# Fitting a minibinder to a tRNA methyltransferase

How do you grip a surface where greasy side chains, exposed backbone and charges of both signs lie side by side? Burying the first risks stranding the others without partners. That is the problem posed by this site on tRNA (adenine(37)-N6)-methyltransferase. Every structure and outcome here is computed; nothing is measured.

Our target: MQIVFESVGTVRNCVKEKKDTGWGEDISEIVLDEALSQGLTGLSDFSHVLVVCYLDKAHFELSRHLVRRPQGRDNMPMVGIFAQRAKDRPNPIGITACELLGVSDNVVTVRGLDAIDGTPVLDIKPYFPMYDCREDAVIPQWVSRLMEHYF

Our starting binder, 64 residues long: SELRRELRRLVDEFIELVKGKPTPQDEILIRMFRRFLKQPDPSEAALKRVRRVVRRAIRAARAR

Modelled complex:
């Protein structure tokens, strides 16, 4: 079954190329379709948002990406694609909790979005700790190694 | 309002502080601050959040 989405906006920032480090200080604008601007009503009252992106430059190959070492690192285990957050996945959807810096007109400004300039945006949701955070979550140690310098 | 006037003073301070050598990210923030200040009735929560953002931007610019 094919599912078709239309982007709601586009990322605008100063990051032109893929990277695996230093995303935490990057400031990005999300420029919405002007017809959707009123959908931002009330968003300014939140400190954080979830940004859902389509990672249009990702390329999934079943034989290479279904099970792989995260980032190709030798000190990482072989991990199935649904047990990691690699971009080269069947549907390259990225989900990032970002600090909300401002909302004006059709533009949402955020910090910490791990997407390059021009990335299509599929959705924005307010961050709710009750939905989005599980403080008692357990993760394997390799995730801590992977994420050490990512943000 | 008093919070809105304080925010305008802080935004003017940030713009003056980075004048002549703004980074690309400073330019994104300045656009956001100017657009925000044109809104007729921002909520108190939104005003406080943007005030926190400009204060952080001023501190970061002074540390450079």
């Amino acid at each position: 079954m094919q599912i078709v989405f239309e982007s709601v906006g586009t990322v605008r920032n100063c990051v032109k190329e893929k990277k695996d480090t230093g995303w935490g200080e990057d400031i990005s604008e999300i420029v919405l379709d002007e017809a959707l601007s009123q959908g931002l009503t009330g968003l300014s009252d939140f400190s954080h948002v979830l940004v859902v992106c389509y990672l249009d430059k990702a390329h999934f190959e079943l034989s290479r990406h279904l099970v792989r070492r995260p980032q190709g690192r030798d000190n990482m285990p072989m991990v199935g694609i649904f047990a990691q957050r690699a971009k080269d996945r069947p549907n390259p959807i990225g989900i990032t909790a970002c600090e909300l810096l401002g909302v004006s007109d059709n533009v949402v400004t955020v910090r910490g979005l791990d997407a390059i300039d021009g990335t299509p945006v599929l959705d924005i949701k307010p961050y709710f700790p009750m939905y989005d955070c599980r403080e008692d979550a357990v993760i394997p140690q390799w995730v801590s190694r992977l994420m050490e310098h990512y943000f | 309002s008093e919070l809105r006037r304080e925010l305008r003073r802080l935004v003017d301070e940030f713009i003056e502080l980075v004048k002549g050598k703004p980074t690309p990210q400073d330019e994104i923030l300045i656009r956001m601050f100017r657009r925000f200040l044109k809104q007729p009735d921002p909520s108190e929560a939104a005003l406080k959040r943007v005030r926190r953002v400009v204060r952080r931007a001023i501190r970061a610019a002074r540390a450079r």

The binder meets the site with its second and third helices. Each variant mutates the reference, the best design so far. Residues are the binder's unless I assign them to the target.

## 1. Positions 25 and 32

We begin with Gln25 to Asn and Met32 to Leu. Gln25 hydrogen-bonds to the backbone of target Glu25 and Ile27; Met32 rests against target Leu101, Gly102 and Thr109. This variant is predicted to outperform the starting design and becomes the reference. Both new residues keep those contacts, so perhaps shorter side chains do the same job with less flexibility to lose.

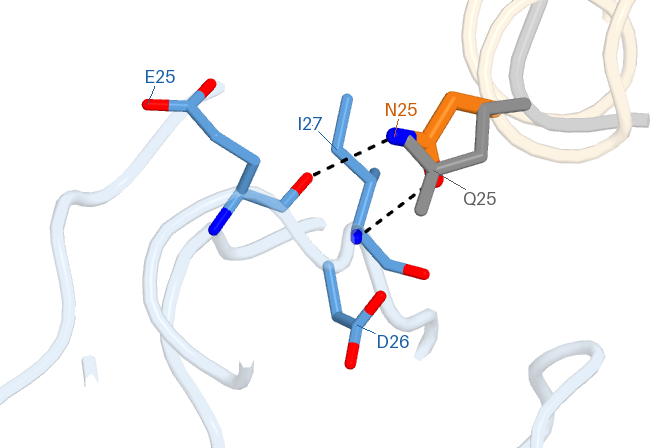
Gln25 to Asn beside target Glu25, Asp26 and Ile27, with the old side chain gray, the new one orange and target residues blue. The close-ups each come from a single predicted structure, whose polar contacts are dashed; the discussion ignores those that don't recur across predictions.

## 2. Positions 32 and 36

Next come Leu32 to Val and Phe36 to Thr. Leu32 covers the target's Leu101 patch, while Phe36 grazes target Val103 and Ser104. The computed verdict is a greatly impaired binder. Val32 reaches only target Thr109, and Thr36 makes no lasting contact. Valine may be too short, though both mutations also put β-branched residues in a helix.

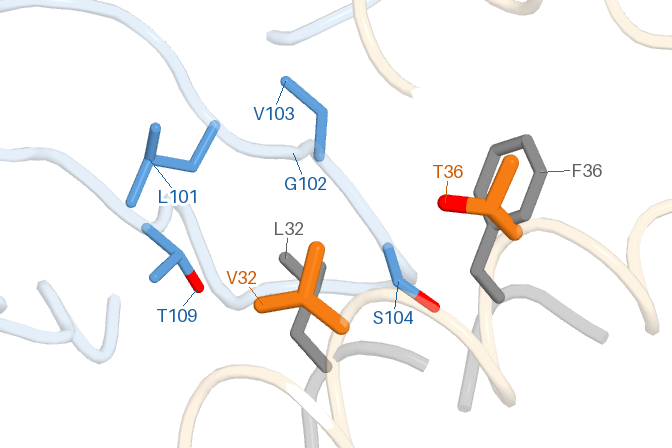
Leu32 to Val and Phe36 to Thr near target Leu101 through Ser104 and Thr109.

## 3. Positions 49 and 53

Consider Arg49 to Tyr with Val53 to Ala. Arg49 hydrogen-bonds to the target backbone from Ser44 to Phe46, and Val53 touches target Leu101. Predicted affinity is sharply lowered. No reliable bound arrangement emerges, so I can only suspect the loss of arginine's hydrogen bonds and valine's bulk.

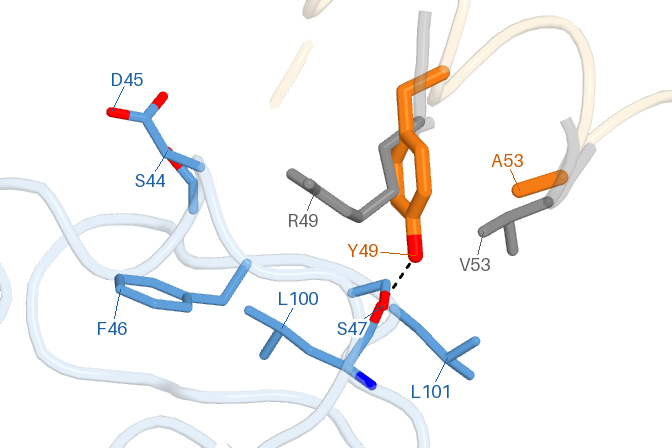
Arg49 to Tyr and Val53 to Ala near target Ser44, Phe46 and Leu101.

## 4. Positions 24 and 39

Now take Pro24 to Gly and Gln39 to Asp. The proline leans on target Cys14; the glutamine hydrogen-bonds to target Ser104 and the Val103 backbone. By prediction, this variant probably binds better, and it becomes the reference. Gly24 only brushes target Cys14, Asp39 has no steady partner, and Ile28 gains contact with target Asn13. These contacts do not readily explain the gain.

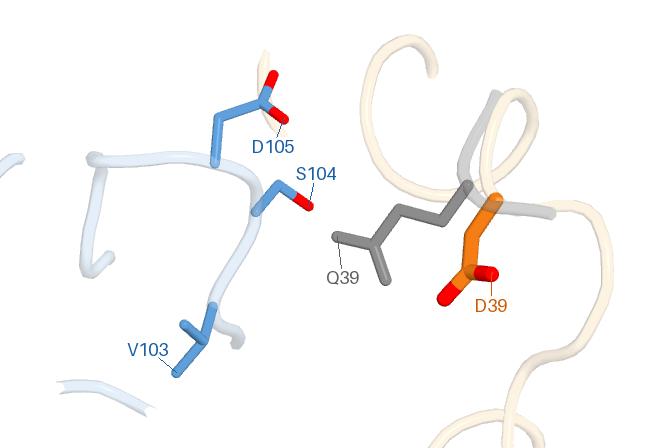
Gln39 to Asp beside target Val103, Ser104 and Asp105.

## 5. Positions 35 and 41

Here we have Arg35 to Trp and Asp41 to Asn. Arg35 lies on target Ser104 and Val107 and pairs with target Glu29, close to the target's positive Arg12; Asp41 has no steady partner. The modelled binder holds on about as firmly, so the reference stays. Trp35 keeps the packing, and Asn41 remains unengaged. Losing an attraction and a repulsion together may roughly cancel.

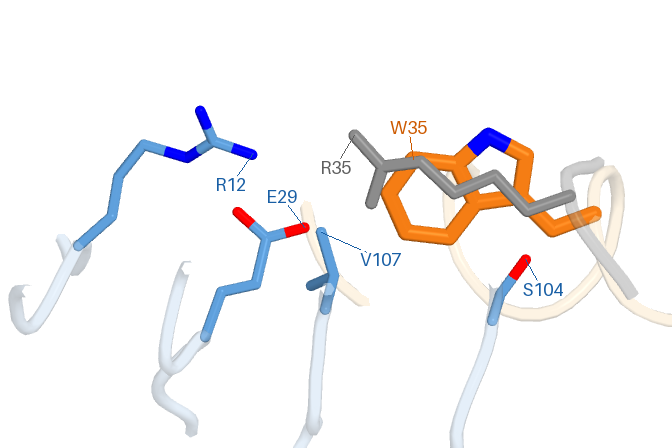
Arg35 to Trp among target Arg12, Glu29, Ser104 and Val107.

## 6. Positions 24, 26 and 45

This variant combines Gly24 to Pro, Asp26 to Glu and Ala45 to Arg. Of the old residues, only Gly24 skims the target, at Cys14. Predicted performance is on par with the reference, which we keep. Pro24 regains its packing, Glu26 stays unengaged, and Arg45 forms a salt bridge with target Asp45, but Ile28 leaves target Asn13. Gains and losses may balance.

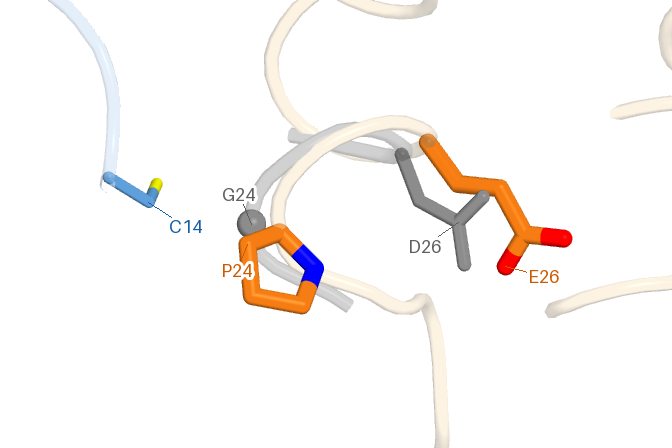
Gly24 to Pro and Asp26 to Glu, with target Cys14.

## 7. Positions 28 and 31

We turn to Ile28 to Val and Arg31 to Thr. Ile28 sits against target Asn13, Ile27 and Glu29, and Arg31 forms a salt bridge with that glutamate. The predicted verdict is a much poorer binder. Val28 no longer reaches target Asn13, and Thr31 gives up the bridge. Either loss could be responsible.

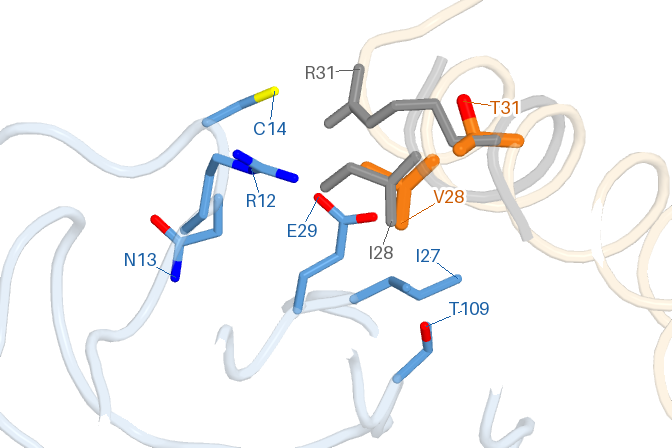
Ile28 to Val and Arg31 to Thr near target Asn13, Ile27 and Glu29.

## 8. Positions 29 and 32

Consider Leu29 to Val with Leu32 to Arg. These leucines contact target Ile27 and the target's Leu101 patch, respectively. Computed affinity falls steeply, and the model cannot place the binder with confidence. Burying a charge against the largely nonpolar patch is a plausible cause, though Val29 may contribute.

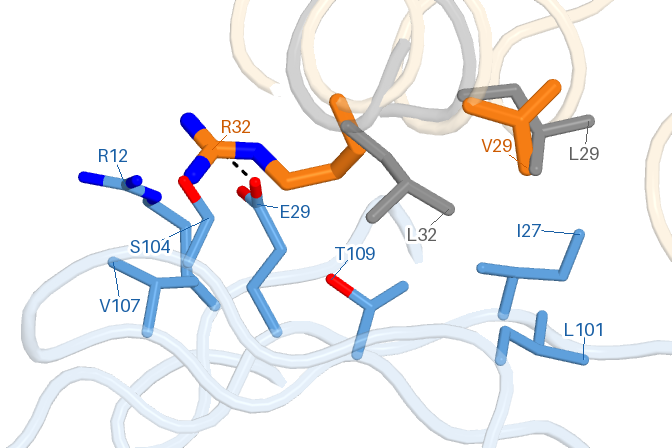
Leu32 to Arg and Leu29 to Val near target Ile27, Leu101 and Thr109.

## 9. Positions 25, 32 and 49

Now we try Asn25 to Lys, Leu32 to Phe and Arg49 to Val. Asn25 and Arg49 bond to target backbone, and Leu32 covers target Leu101. The prediction is that this variant probably binds far worse. No dependable complex emerges. Disturbing all these sites at once may be too much, but we cannot apportion blame.

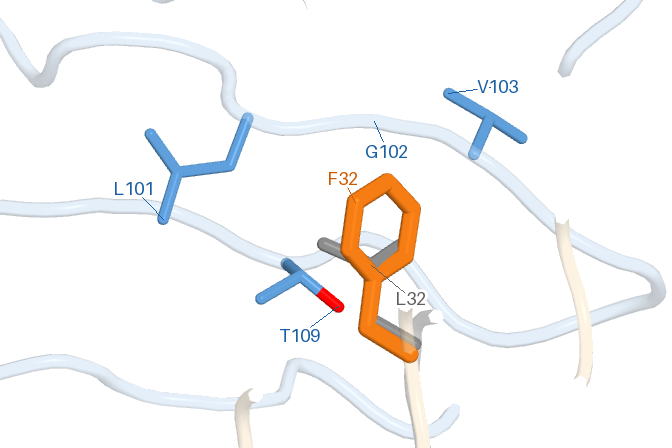
Leu32 to Phe beside target Leu101, Gly102, Val103 and Thr109.

## 10. Positions 49 and 53

Take Arg49 to Tyr, this time with Val53 to Ile. Arg49 bonds to the backbone of target Ser44 and Phe46; Val53 meets target Leu101. The modelled binder holds the target less firmly. Ile53 preserves its contact, while Tyr49 moves to target Ser47 and the Leu100 backbone, apparently an inadequate exchange. The penalty is milder than with Ala53, suggesting that bulk at 53 helps.

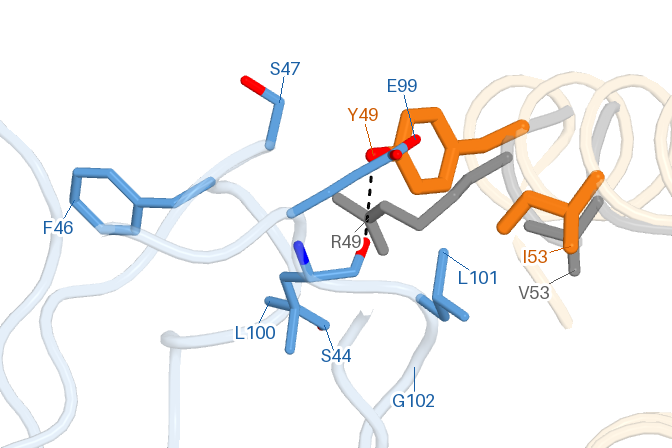
Arg49 to Tyr and Val53 to Ile near target Ser44, Ser47, Leu100 and Leu101.

## 11. Positions 28 and 31

Next are Ile28 to His and Arg31 to Lys. Ile28 spans target Asn13, Ile27 and Glu29, and Arg31 pairs with the last of these. This variant is predicted to perform far worse than the reference. Lys31 keeps the salt bridge, but His28 touches only target Glu29. That points toward isoleucine's packing, although lysine is not proven harmless.

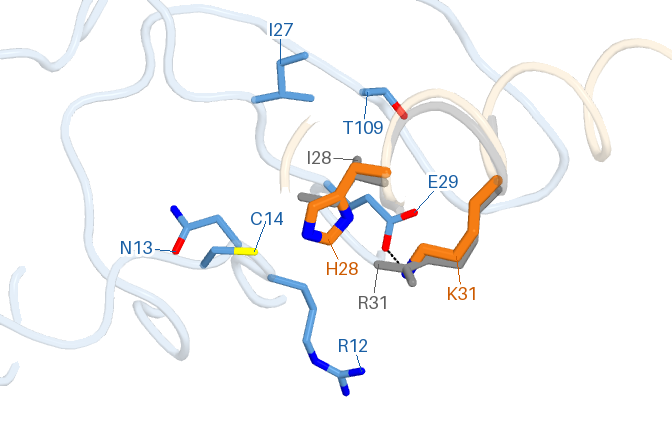
Ile28 to His and Arg31 to Lys near target Asn13, Ile27 and Glu29.

## 12. Positions 49 and 56

Here the mutations are Arg49 to Trp and Arg56 to His. Arg49 engages the target's Ser44 and Phe46 backbone; Arg56 bridges to target Glu25 and Glu99 beside target Arg111. The computed verdict is a severely weakened binder. Trp49 merely rests on target Ser47, and His56 loses its salt bridges. Arg52 picks up target Glu99, apparently without making up the difference.

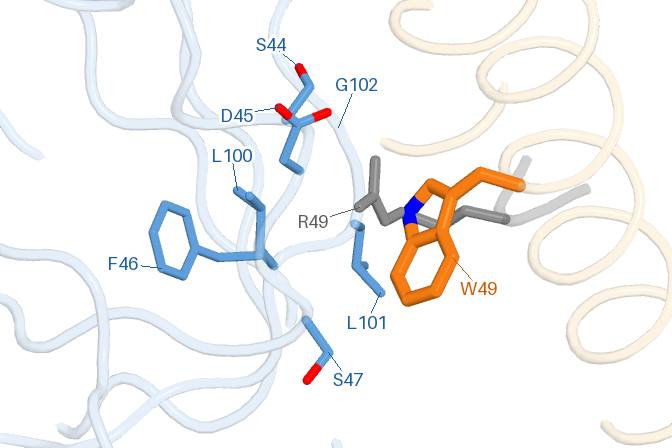
Arg49 to Trp near target Ser44, Phe46, Ser47 and Leu101.

## 13. Positions 31, 35 and 49

Consider Arg31 to Gln, Arg35 to Ala and Arg49 to Asn. The first two arginines pair with target Glu29, and the third bonds to the backbone around target Ser44. Expected affinity is greatly lowered. The binder shifts, Gln31 disengages, and Ala35 scarcely reaches target Ser104. Asn49 still bonds to that backbone, so abandoning target Glu29 and shrinking residue 35 may be the larger costs.

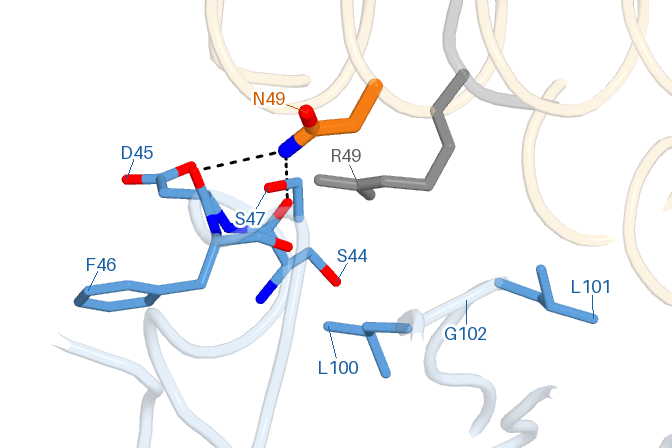
Arg49 to Asn beside target Ser44, Asp45, Phe46 and Ser47.

## 14. Positions 32, 36 and 49

We move to Leu32 to Phe, Phe36 to Val and Arg49 to His. Leu32 covers the target's Leu101 patch, Phe36 has no steady contact, and Arg49 holds the backbone around target Ser44. In the model, this variant probably binds worse. Phe32 keeps leucine's contacts, so a ring can fit, and Val36 stays clear. His49 switches to the target's Leu100 backbone, as tyrosine does, which may explain the decline.

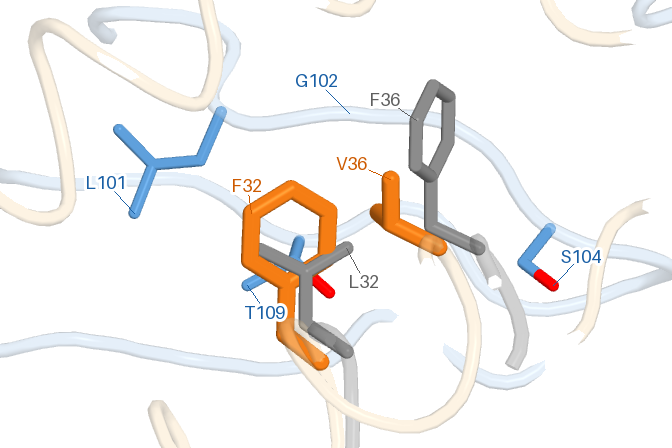
Leu32 to Phe and Phe36 to Val near target Leu101, Gly102, Ser104 and Thr109.

## 15. Positions 35, 45 and 50

Now take Arg35 to Trp, Ala45 to Arg and Val50 to Gln. Arg35 contacts target Glu29, Ser104 and Val107, Ala45 has no steady partner, and Val50 grazes target Leu101. The binder is predicted to hold on more firmly and becomes the reference. Trp35 keeps the packing, Arg45 pairs with target Asp45, and Gln50 hydrogen-bonds to the target's Leu101 backbone. Trp35 and Arg45 have each appeared in neutral variants, making Gln50 a tempting explanation, but nothing isolates it.

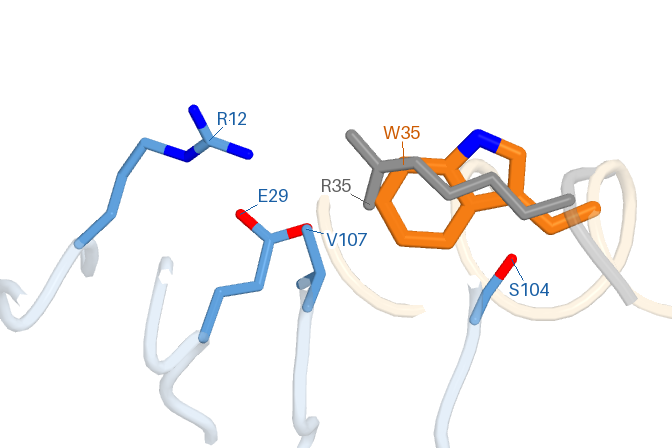
Arg35 to Trp among target Arg12, Glu29, Ser104 and Val107.

## 16. Positions 25 and 53

Here we have Asn25 to Leu and Val53 to Thr. Asn25 bonds to the backbone of target Glu25 and Ile27, while Val53 now only brushes target Leu101. Predicted performance is far below the reference. Leu25 touches target Ile27 but its side chain cannot hydrogen-bond, Thr53 makes only glancing contacts, and salt bridges to target Asp45 and Glu99 disappear. The lost backbone bonds seem the likeliest cause.

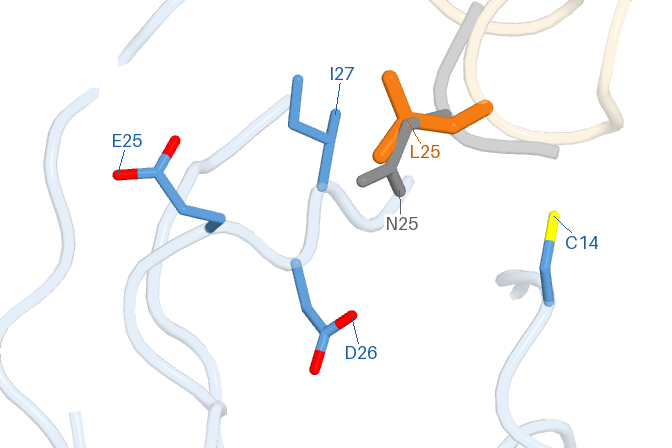
Asn25 to Leu beside target Cys14, Glu25, Asp26 and Ile27.

## What this target asks for

The best design is variant 15, carrying Gly24, Asn25, Leu32, Trp35, Asp39, Arg45 and Gln50. It is predicted to bind far better than the start, with a confidently modelled interface.

Its sequence: SELRRELRRLVDEFIELVKGKPTGNDEILIRLFRWFLKDPDPSERALKRQRRVVRRAIRAARAR

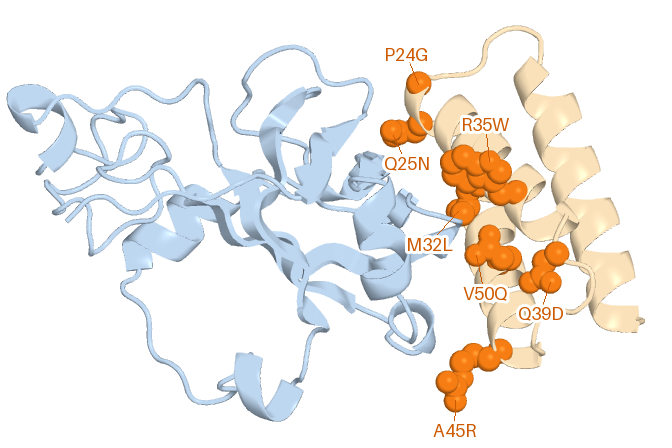
The final complex, with the target pale blue, the binder pale orange and side chains that differ from the start as orange spheres.

Since mutations always came in groups, these preferences are inferences. On the second helix, the predictions favor nonpolar packing: Ile28 and Leu29 against target Ile27, Leu32 over target Leu101, Gly102 and Thr109, and a large side chain at 35 over target Ser104 and Val107. For exposed target backbone, they favor hydrogen-bonding partners: Asn25 at target Glu25 and Ile27, Arg49 at target Ser44 and Phe46, and probably Gln50 at target Leu101. They also favor keeping Arg31 facing target Glu29 and Arg56 facing target Glu25 and Glu99, while the case for Arg45 opposite target Asp45 is weaker.

The predictions disfavor valine or arginine at 32, smaller or more polar residues at 28 and 53, leucine or lysine at 25, and rings at 49. Above all, they favor covering the greasy patches while keeping the neighboring backbone supplied with hydrogen bonds.